Comparing nanobody variants against a Rhodobacterales toxin

The target was a toxin from Rhodobacterales, or possibly one domain of it: MKELVIAPRADADLIGIYDYTSDTWGLDQADKYLDELHGRISGLVTGATVSRSAEEVGPGLRRALAGQHVVFFREDAETVKVVRVLHQRMDLGR

The starting nanobody, numbered sequentially rather than by an antibody scheme, was: QVQLQESGGGLVQAGGSLRLSCTTSGRTSSLRLLSWFRQAPGEEREFVGAINYIFGSKYYADSVKGRFTISRDNAKNTFYLQMNSLKTEDTAVYYCAAGRRYRNPDRPDIYDYWGQGTQVTVSS

The predicted pose of the binder on its target:
């Protein structure tokens, strides 16, 4: 089973999402949403989460929906590396 | 509601290794972060490293990267700080801490629970 790796920039994205959700809708919703994101990201390792190419954004890059966010990741034989987690209305180029 | 107990501190020569343990008990299901901090006499508490319960992300202070490693027991009641290539500046009381929020792991104010600390002394 592949190892899940969260890159530093993706980790910062997740912290920011939690902070924003907590400030906007409260801690219970922030916890619930973080669990939803975790489930979708973990599904990239198990194959349960559908993903598609994001080659136009960067070489070898893939994307998957997680709640209202898009998870950008790369995958090799041994790892799934999440590189960014951005709101679905945002582009990596900016 | 959560109790933390450090162990494994002691006296070690520079260049040596030491492994600290932090045993957690009580209502641990809400925990999001486990961390190690340290405090030398006359100094403020300094972040050493942390592990995220949910994503398994590990964080380290620049001063310990490459020398210290955080790990967890699969049973999730104990986490460890493996300290290698110890230096005299690593001398401090080491504290484990646990937080219920997924926030900046390097800030002590986000942690809800603290252990009593274990002394690490690195001699030249």
């Amino acid at each position: 089973m592949k190892e899940l790796v969260i890159a530093p920039r993706a980790d910062a994205d997740l912290i920011g999402i939690y902070d924003y959700t907590s400030d906007t809708w409260g801690l219970d919703q922030a916890d619930k949403y973080l669990d939803e994101l975790h489930g979708r990201i973990s599904g990239l390792v198990t194959g349960a989460t559908v993903s598609r190419s994001a080659e136009e954004v960067g070489p070898g890059l893939r994307r998957a929906l997680a709640g209202q966010h898009v998870v950008f990741f790369r995958e090799d034989a041994e790892t799934v590396k999440v590189v960014r987690v951005l709101h679905q209305r945002m582009d990596l180029g900016r | 509601q959560v109790q933390l107990q450090e162990s494994g501190g002691g006296l070690v020569q520079a260049g040596g290794s030491l492994r600290l343990s932090c045993t957690t008990s009580g209502r641990t299901s809400s925990l999001r972060l486990l961390s190690w901090f340290r405090q030398a006499p006359g100094e403020e508490r300094e972040f050493v490293g942390a592990i995220n319960y949910i994503f398994g992300s590990k964080y380290y202070a620049d001063s310990v990267k490459g020398r210290f490693t955080i790990s967890r027991d699969n049973a999730k009641n104990t986490f460890y700080l493996q300290m290698n290539s110890l230096k005299t500046e690593d001398t401090a009381v080491y504290y484990c801490a646990a937080g219920r929020r997924y926030r900046n792991p390097d800030r002590p104010d986000i942690y809800d629970y603290w252990g009593q600390g274990t002394q690490v002394t690195v001699s030249s």

All structures and outcomes here were computed, and none was verified in the laboratory.

The first candidate, p.Tyr102Ala in CDR3, was a poorer predicted binder than the starting nanobody. The tyrosine had hydrogen-bonded to target Asp11 and rested against the target's helical residues Leu14, Ile15, Tyr18 and Leu34. The mutant could not be placed reliably, perhaps because a methyl group covers little of this hydrophobic patch.

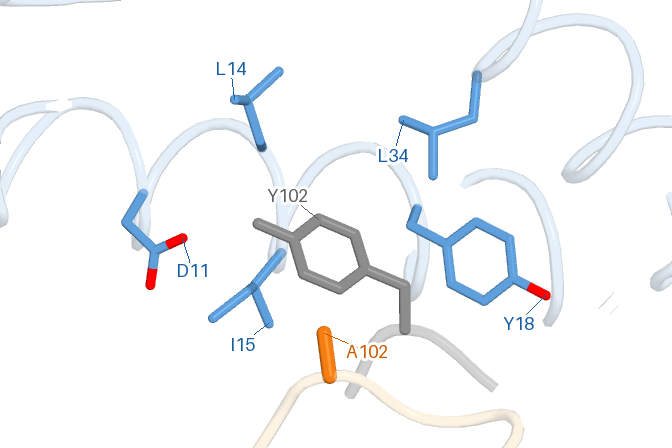
The p.Tyr102Ala site, with the old side chain gray, the new one orange, and target Asp11, Leu14, Ile15, Tyr18 and Leu34 blue. Dashes in these pictures mark polar contacts in a single prediction; some don't hold up in repeat predictions, and the text doesn't count them.

For the neighbouring mutation p.Arg101Trp, the predicted effect was negative. Arginine had lain against target Tyr18 and Leu27. A rigid indole may fit there less easily than a flexible, charged chain, although no dependable model showed this.

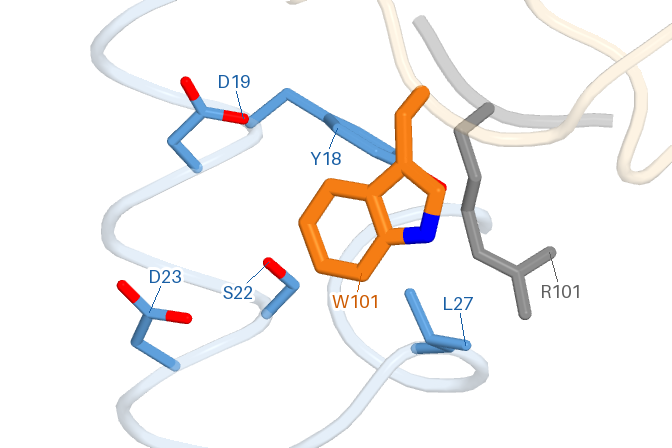
Mutation p.Arg101Trp beside target Tyr18, Asp19, Asp23 and Leu27.

In CDR2, p.Phe55His was predicted to be damaging. Phenylalanine had nestled among target Ile6, on a strand, and Leu14, His38 and Ile41, on helices. Histidine's placement was uncertain, but its polar ring probably suited these largely nonpolar surroundings less well.

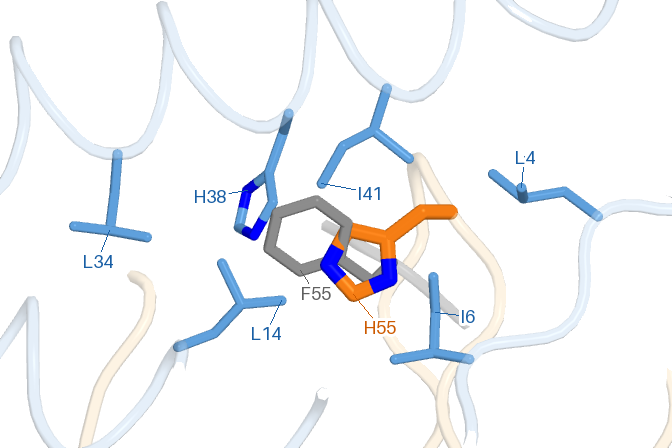
Mutation p.Phe55His among target Ile6, Leu14, His38 and Ile41.

Combining CDR1 and CDR2 mutations, p.Arg32Lys + p.Phe55Val gave a poorer predicted binder. Arginine had only grazed target Asp31, Leu34 and Asp35, and lysine kept its charge, whereas valine removed a well-packed ring. That loss was a plausible cause, but the mutations were not separated and the resulting geometry was unclear.

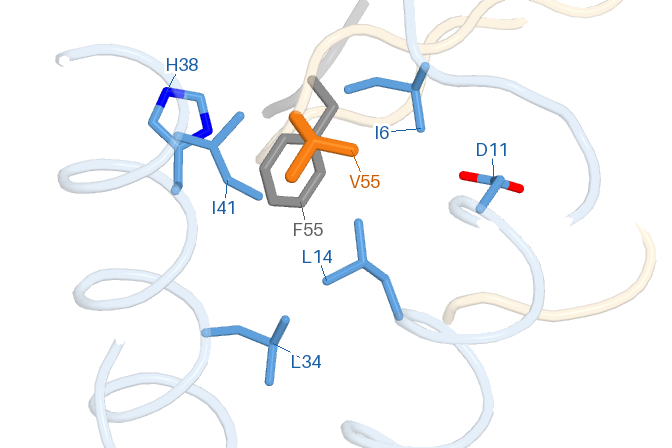
Mutation p.Phe55Val with target Ile6, Leu14, His38 and Ile41.

The CDR2 mutation p.Tyr59Arg was predicted to be tolerated, with about the same standing as the parent sequence, which was retained. Tyrosine had leaned on target Asp11 and hydrogen-bonded to it, while arginine found no lasting partner despite its complementary charge. The original contact therefore seemed dispensable.

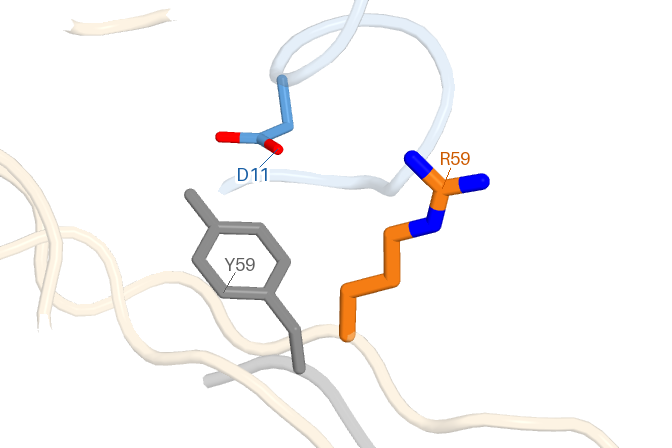
Mutation p.Tyr59Arg near target Asp11.

With p.Phe55Met, the predicted effect was negative. No trustworthy arrangement emerged to replace the ring's packing against target Ile6, Leu14, His38 and Ile41. Since methionine is also nonpolar, the result suggested that aromatic shape mattered as well as hydrophobicity.

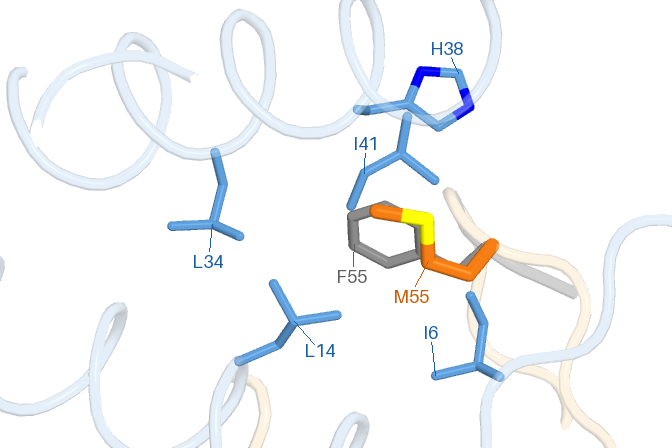
Mutation p.Phe55Met among target Ile6, Leu14, His38 and Ile41.

The pair p.Ser57Asp + p.Arg103Thr, in CDR2 and CDR3, was predicted to be damaging. Serine had brushed target Ile6 and Asp11, while arginine had met target Tyr18 and formed salt bridges with Asp19 and Asp23. The new aspartate might have repelled target Asp11, but the complex was modelled without confidence and neither mutation could be singled out.

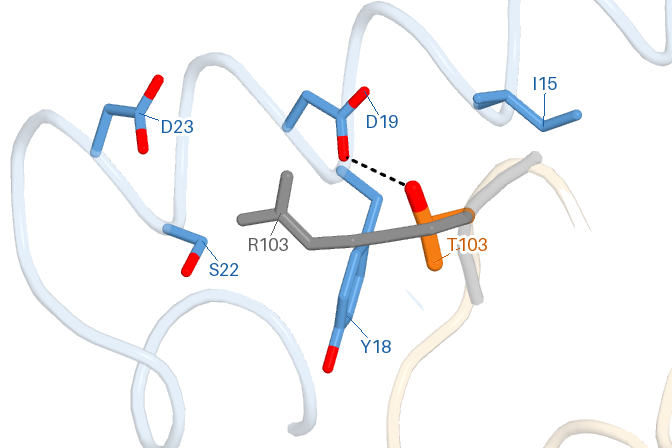
Mutation p.Arg103Thr beside target Tyr18, Asp19 and Asp23.

On its own, p.Arg103Ser gave a far better predicted binder and became the parent sequence. Serine gave up the salt bridges and the packing against target Tyr18, making only glancing contact with target Ile15 and Asp19. These contacts did not explain the gain, though a long, positively charged side chain may have been costly to accommodate here.

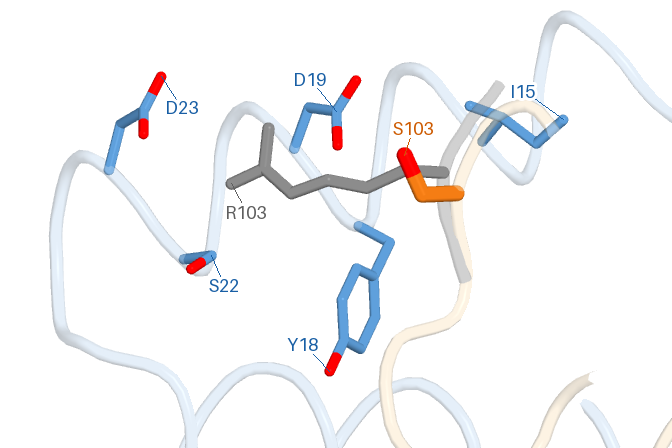
Mutation p.Arg103Ser with target Ile15, Tyr18, Asp19 and Asp23.

On this background, p.Phe55Leu had a strongly negative predicted effect. Leucine still reached target Ile6 and His38 but lost Leu14, Leu34 and Ile41, apparently unable to span the pocket. Elsewhere, binder Arg32 lost a salt bridge to target Asp31 and binder Ile54 a backbone hydrogen bond to target His38, although binder Ser103 gained a hydrogen bond to target Asp19.

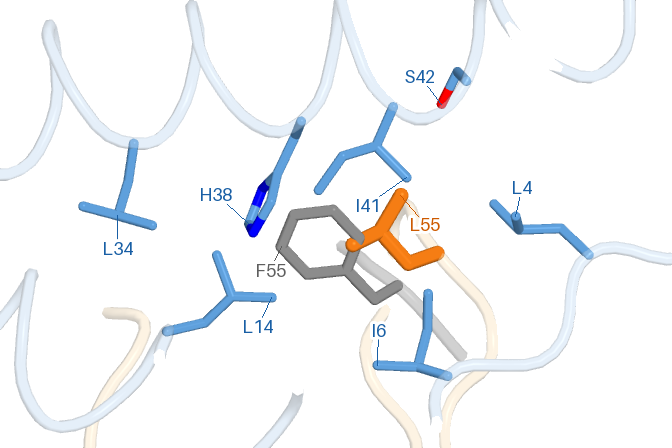
Mutation p.Phe55Leu among target Ile6, Leu14, Leu34, His38 and Ile41.

The CDR3 candidate p.Arg100Ser + p.Tyr102Ile was a far poorer predicted binder. Arginine had scarcely reached target Tyr18, whereas tyrosine had covered target Leu14, Ile15, Tyr18 and Leu34. The new contacts were unresolved. Branched isoleucine may have been a poor substitute for the ring, but serine could also have contributed.

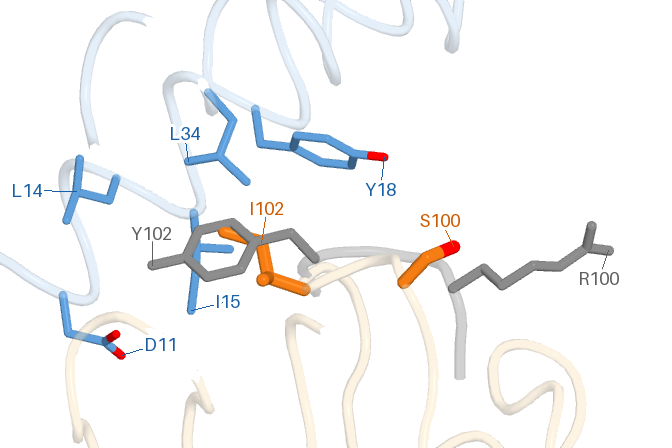
Mutations p.Arg100Ser + p.Tyr102Ile with target Leu14, Ile15, Tyr18 and Leu34.

Together, p.Tyr53Lys + p.Ser103Phe were predicted to be advantageous, and both entered the parent sequence. Neither residue at CDR2 position 53 engaged the target consistently. Phenylalanine, unlike serine, settled against target Tyr18, Asp19 and Leu27, and binder Arg32 gained packing with target Asp31 and Leu34. Burial of the new ring was a reasonable explanation, although its effect was not isolated.

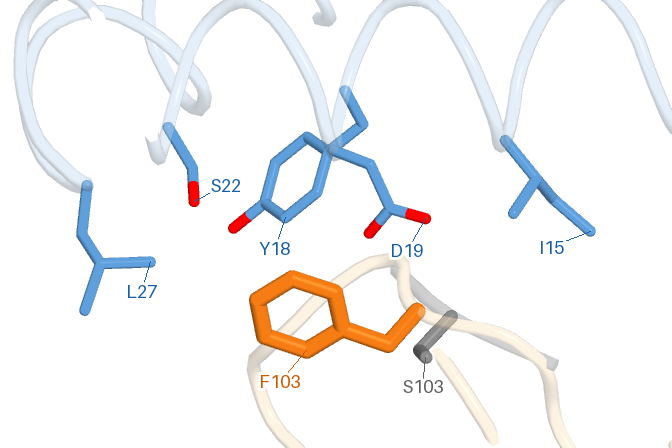
Mutation p.Ser103Phe beside target Tyr18, Asp19 and Leu27.

Next, p.Phe103Lys was predicted to be severely damaging. Lysine kept contact with target Tyr18 and formed a salt bridge with Asp19, but left Leu27. Binder Tyr102 gained a hydrogen bond to target Asp11, while binder Arg32 lost its packing against target Asp31. As with arginine, a positive charge seemed unsuited to position 103 even when paired with an acid.

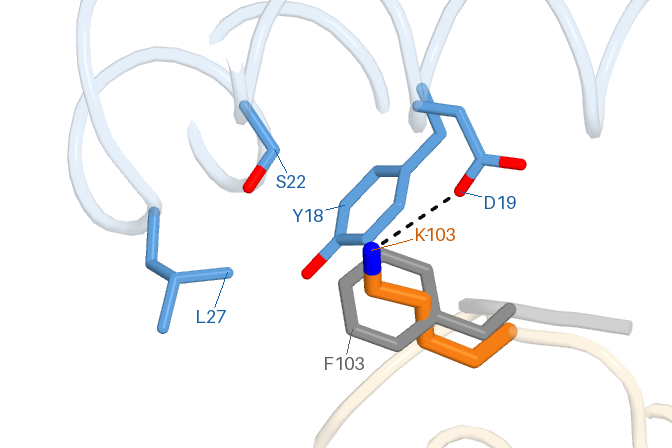
Mutation p.Phe103Lys near target Tyr18, Asp19 and Leu27.

For p.Tyr102Met + p.Phe103Met, the predicted effect was strongly negative. Between them, the rings had covered target Leu14, Ile15, Tyr18, Asp19, Leu27 and Leu34. The mutant had no convincing placement, possibly because flexible methionines could not reproduce that broad, rigid surface.

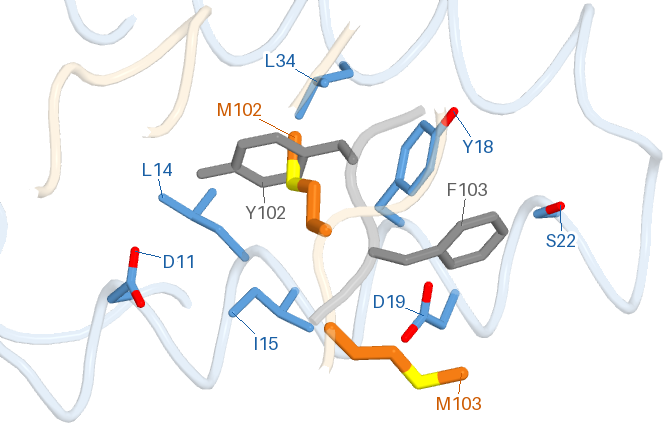
Mutations p.Tyr102Met + p.Phe103Met with target Leu14, Ile15, Tyr18, Asp19 and Leu34.

Spanning CDR2 and CDR3, p.Ile54Glu + p.Pro105Leu produced a much poorer predicted binder. Isoleucine had rested on target His38, and proline had skimmed target Ile15. A charge beside the hydrophobic pocket or a loosened CDR3 could have been responsible, but the model was too uncertain to tell.

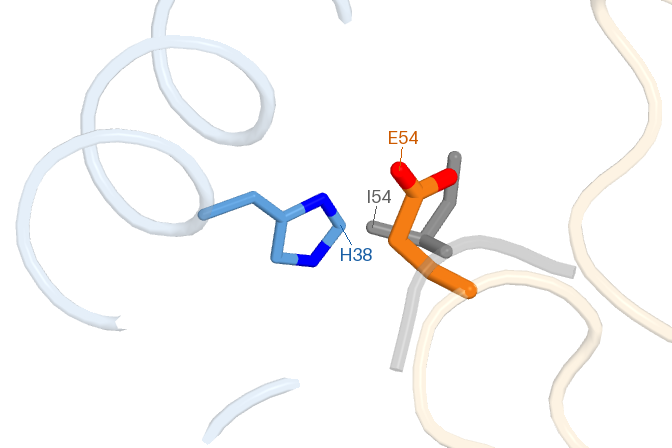
Mutation p.Ile54Glu beside target His38.

The mutation p.Tyr102Asp was predicted to be highly damaging. The nanobody sat differently on the toxin, and the tyrosine's packing with target Leu14, Ile15, Tyr18 and Leu34 was gone. Aspartate instead met target Ile6 and made a backbone hydrogen bond to Asp11, bringing like charges close. Lost hydrophobic burial and repulsion probably both contributed.

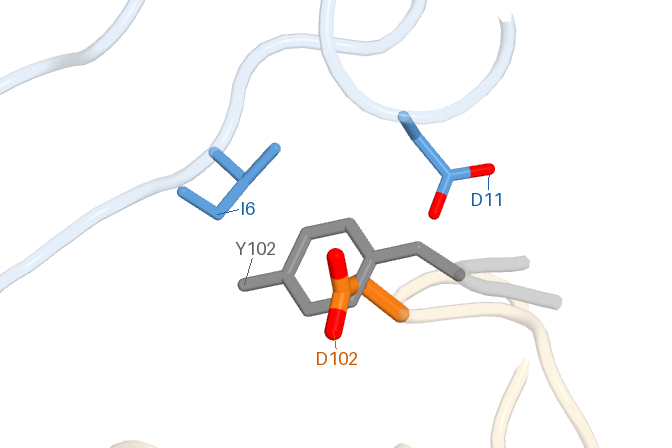
Mutation p.Tyr102Asp with target Ile6 and Asp11, the old binder superimposed on the new pose.

In CDR2, p.Ile54Pro had a positive predicted effect and was carried forward. Proline preserved the packing against target His38 and added a backbone hydrogen bond to it, perhaps by holding the loop in a suitable shape. Binder Phe55 gained packing with target Leu34, as did binder Tyr102 with target Asp31, and binder Arg101 formed a salt bridge with target Asp28. Binder Arg32 lost its salt bridge to target Asp31 and its packing against Asp31 and Leu34.

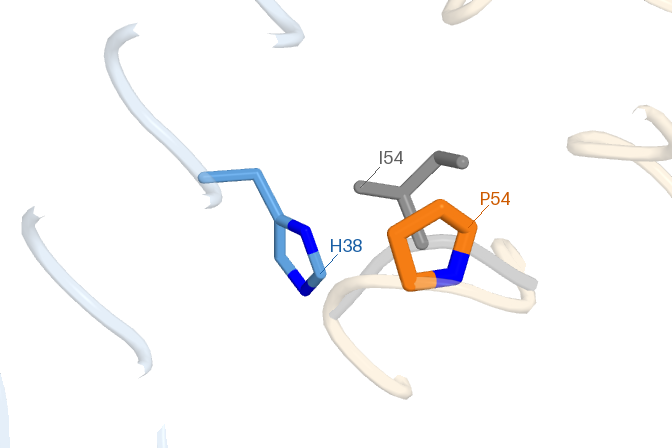
Mutation p.Ile54Pro beside target His38.

The best candidate overall, a far better predicted binder than the starting nanobody, carried p.Tyr53Lys + p.Ile54Pro + p.Arg103Phe: QVQLQESGGGLVQAGGSLRLSCTTSGRTSSLRLLSWFRQAPGEEREFVGAINKPFGSKYYADSVKGRFTISRDNAKNTFYLQMNSLKTEDTAVYYCAAGRRYFNPDRPDIYDYWGQGTQVTVSS

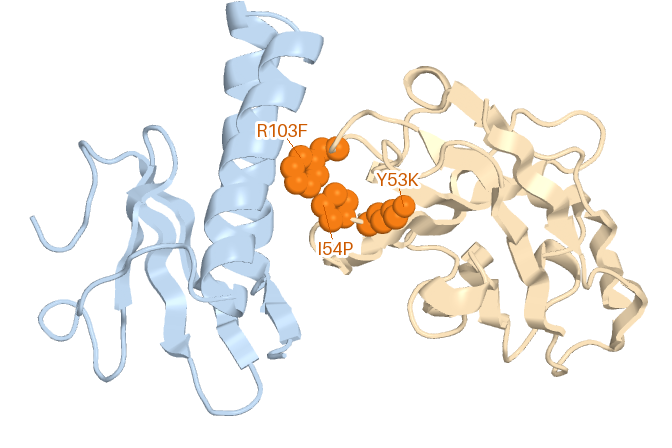
The whole final complex, with the target pale blue, the binder pale orange and the side chains that differ from the start as orange spheres.

In its confidently modelled interface, binder Phe103 covered target Leu14, Ile15, Tyr18 and Leu34, the patch first occupied by binder Tyr102. That tyrosine now lay against target Tyr18, Asp31, Leu34 and Asp35, hydrogen-bonding to Asp35 and making backbone hydrogen bonds with Tyr18 and Asp31. Salt bridges joined binder Arg101 to target Asp28 and Asp31, and binder Arg32 to target Asp35. Binder Ser57 and Tyr59 hydrogen-bonded to target Asp11.

For this target, the predictions favored a binder with an aromatic core: phenylalanine at position 55, facing target Ile6, Leu14, Leu34 and His38, with tyrosine at 102 and phenylalanine at 103 along the helices. Around it, they preferred proline at binder position 54 and arginine at 101, while position 59 accepted arginine in place of tyrosine. They argued against smaller or nonaromatic replacements at 55 and 102, tryptophan at 101, and arginine or lysine at 103, however inviting the nearby acidic residues looked.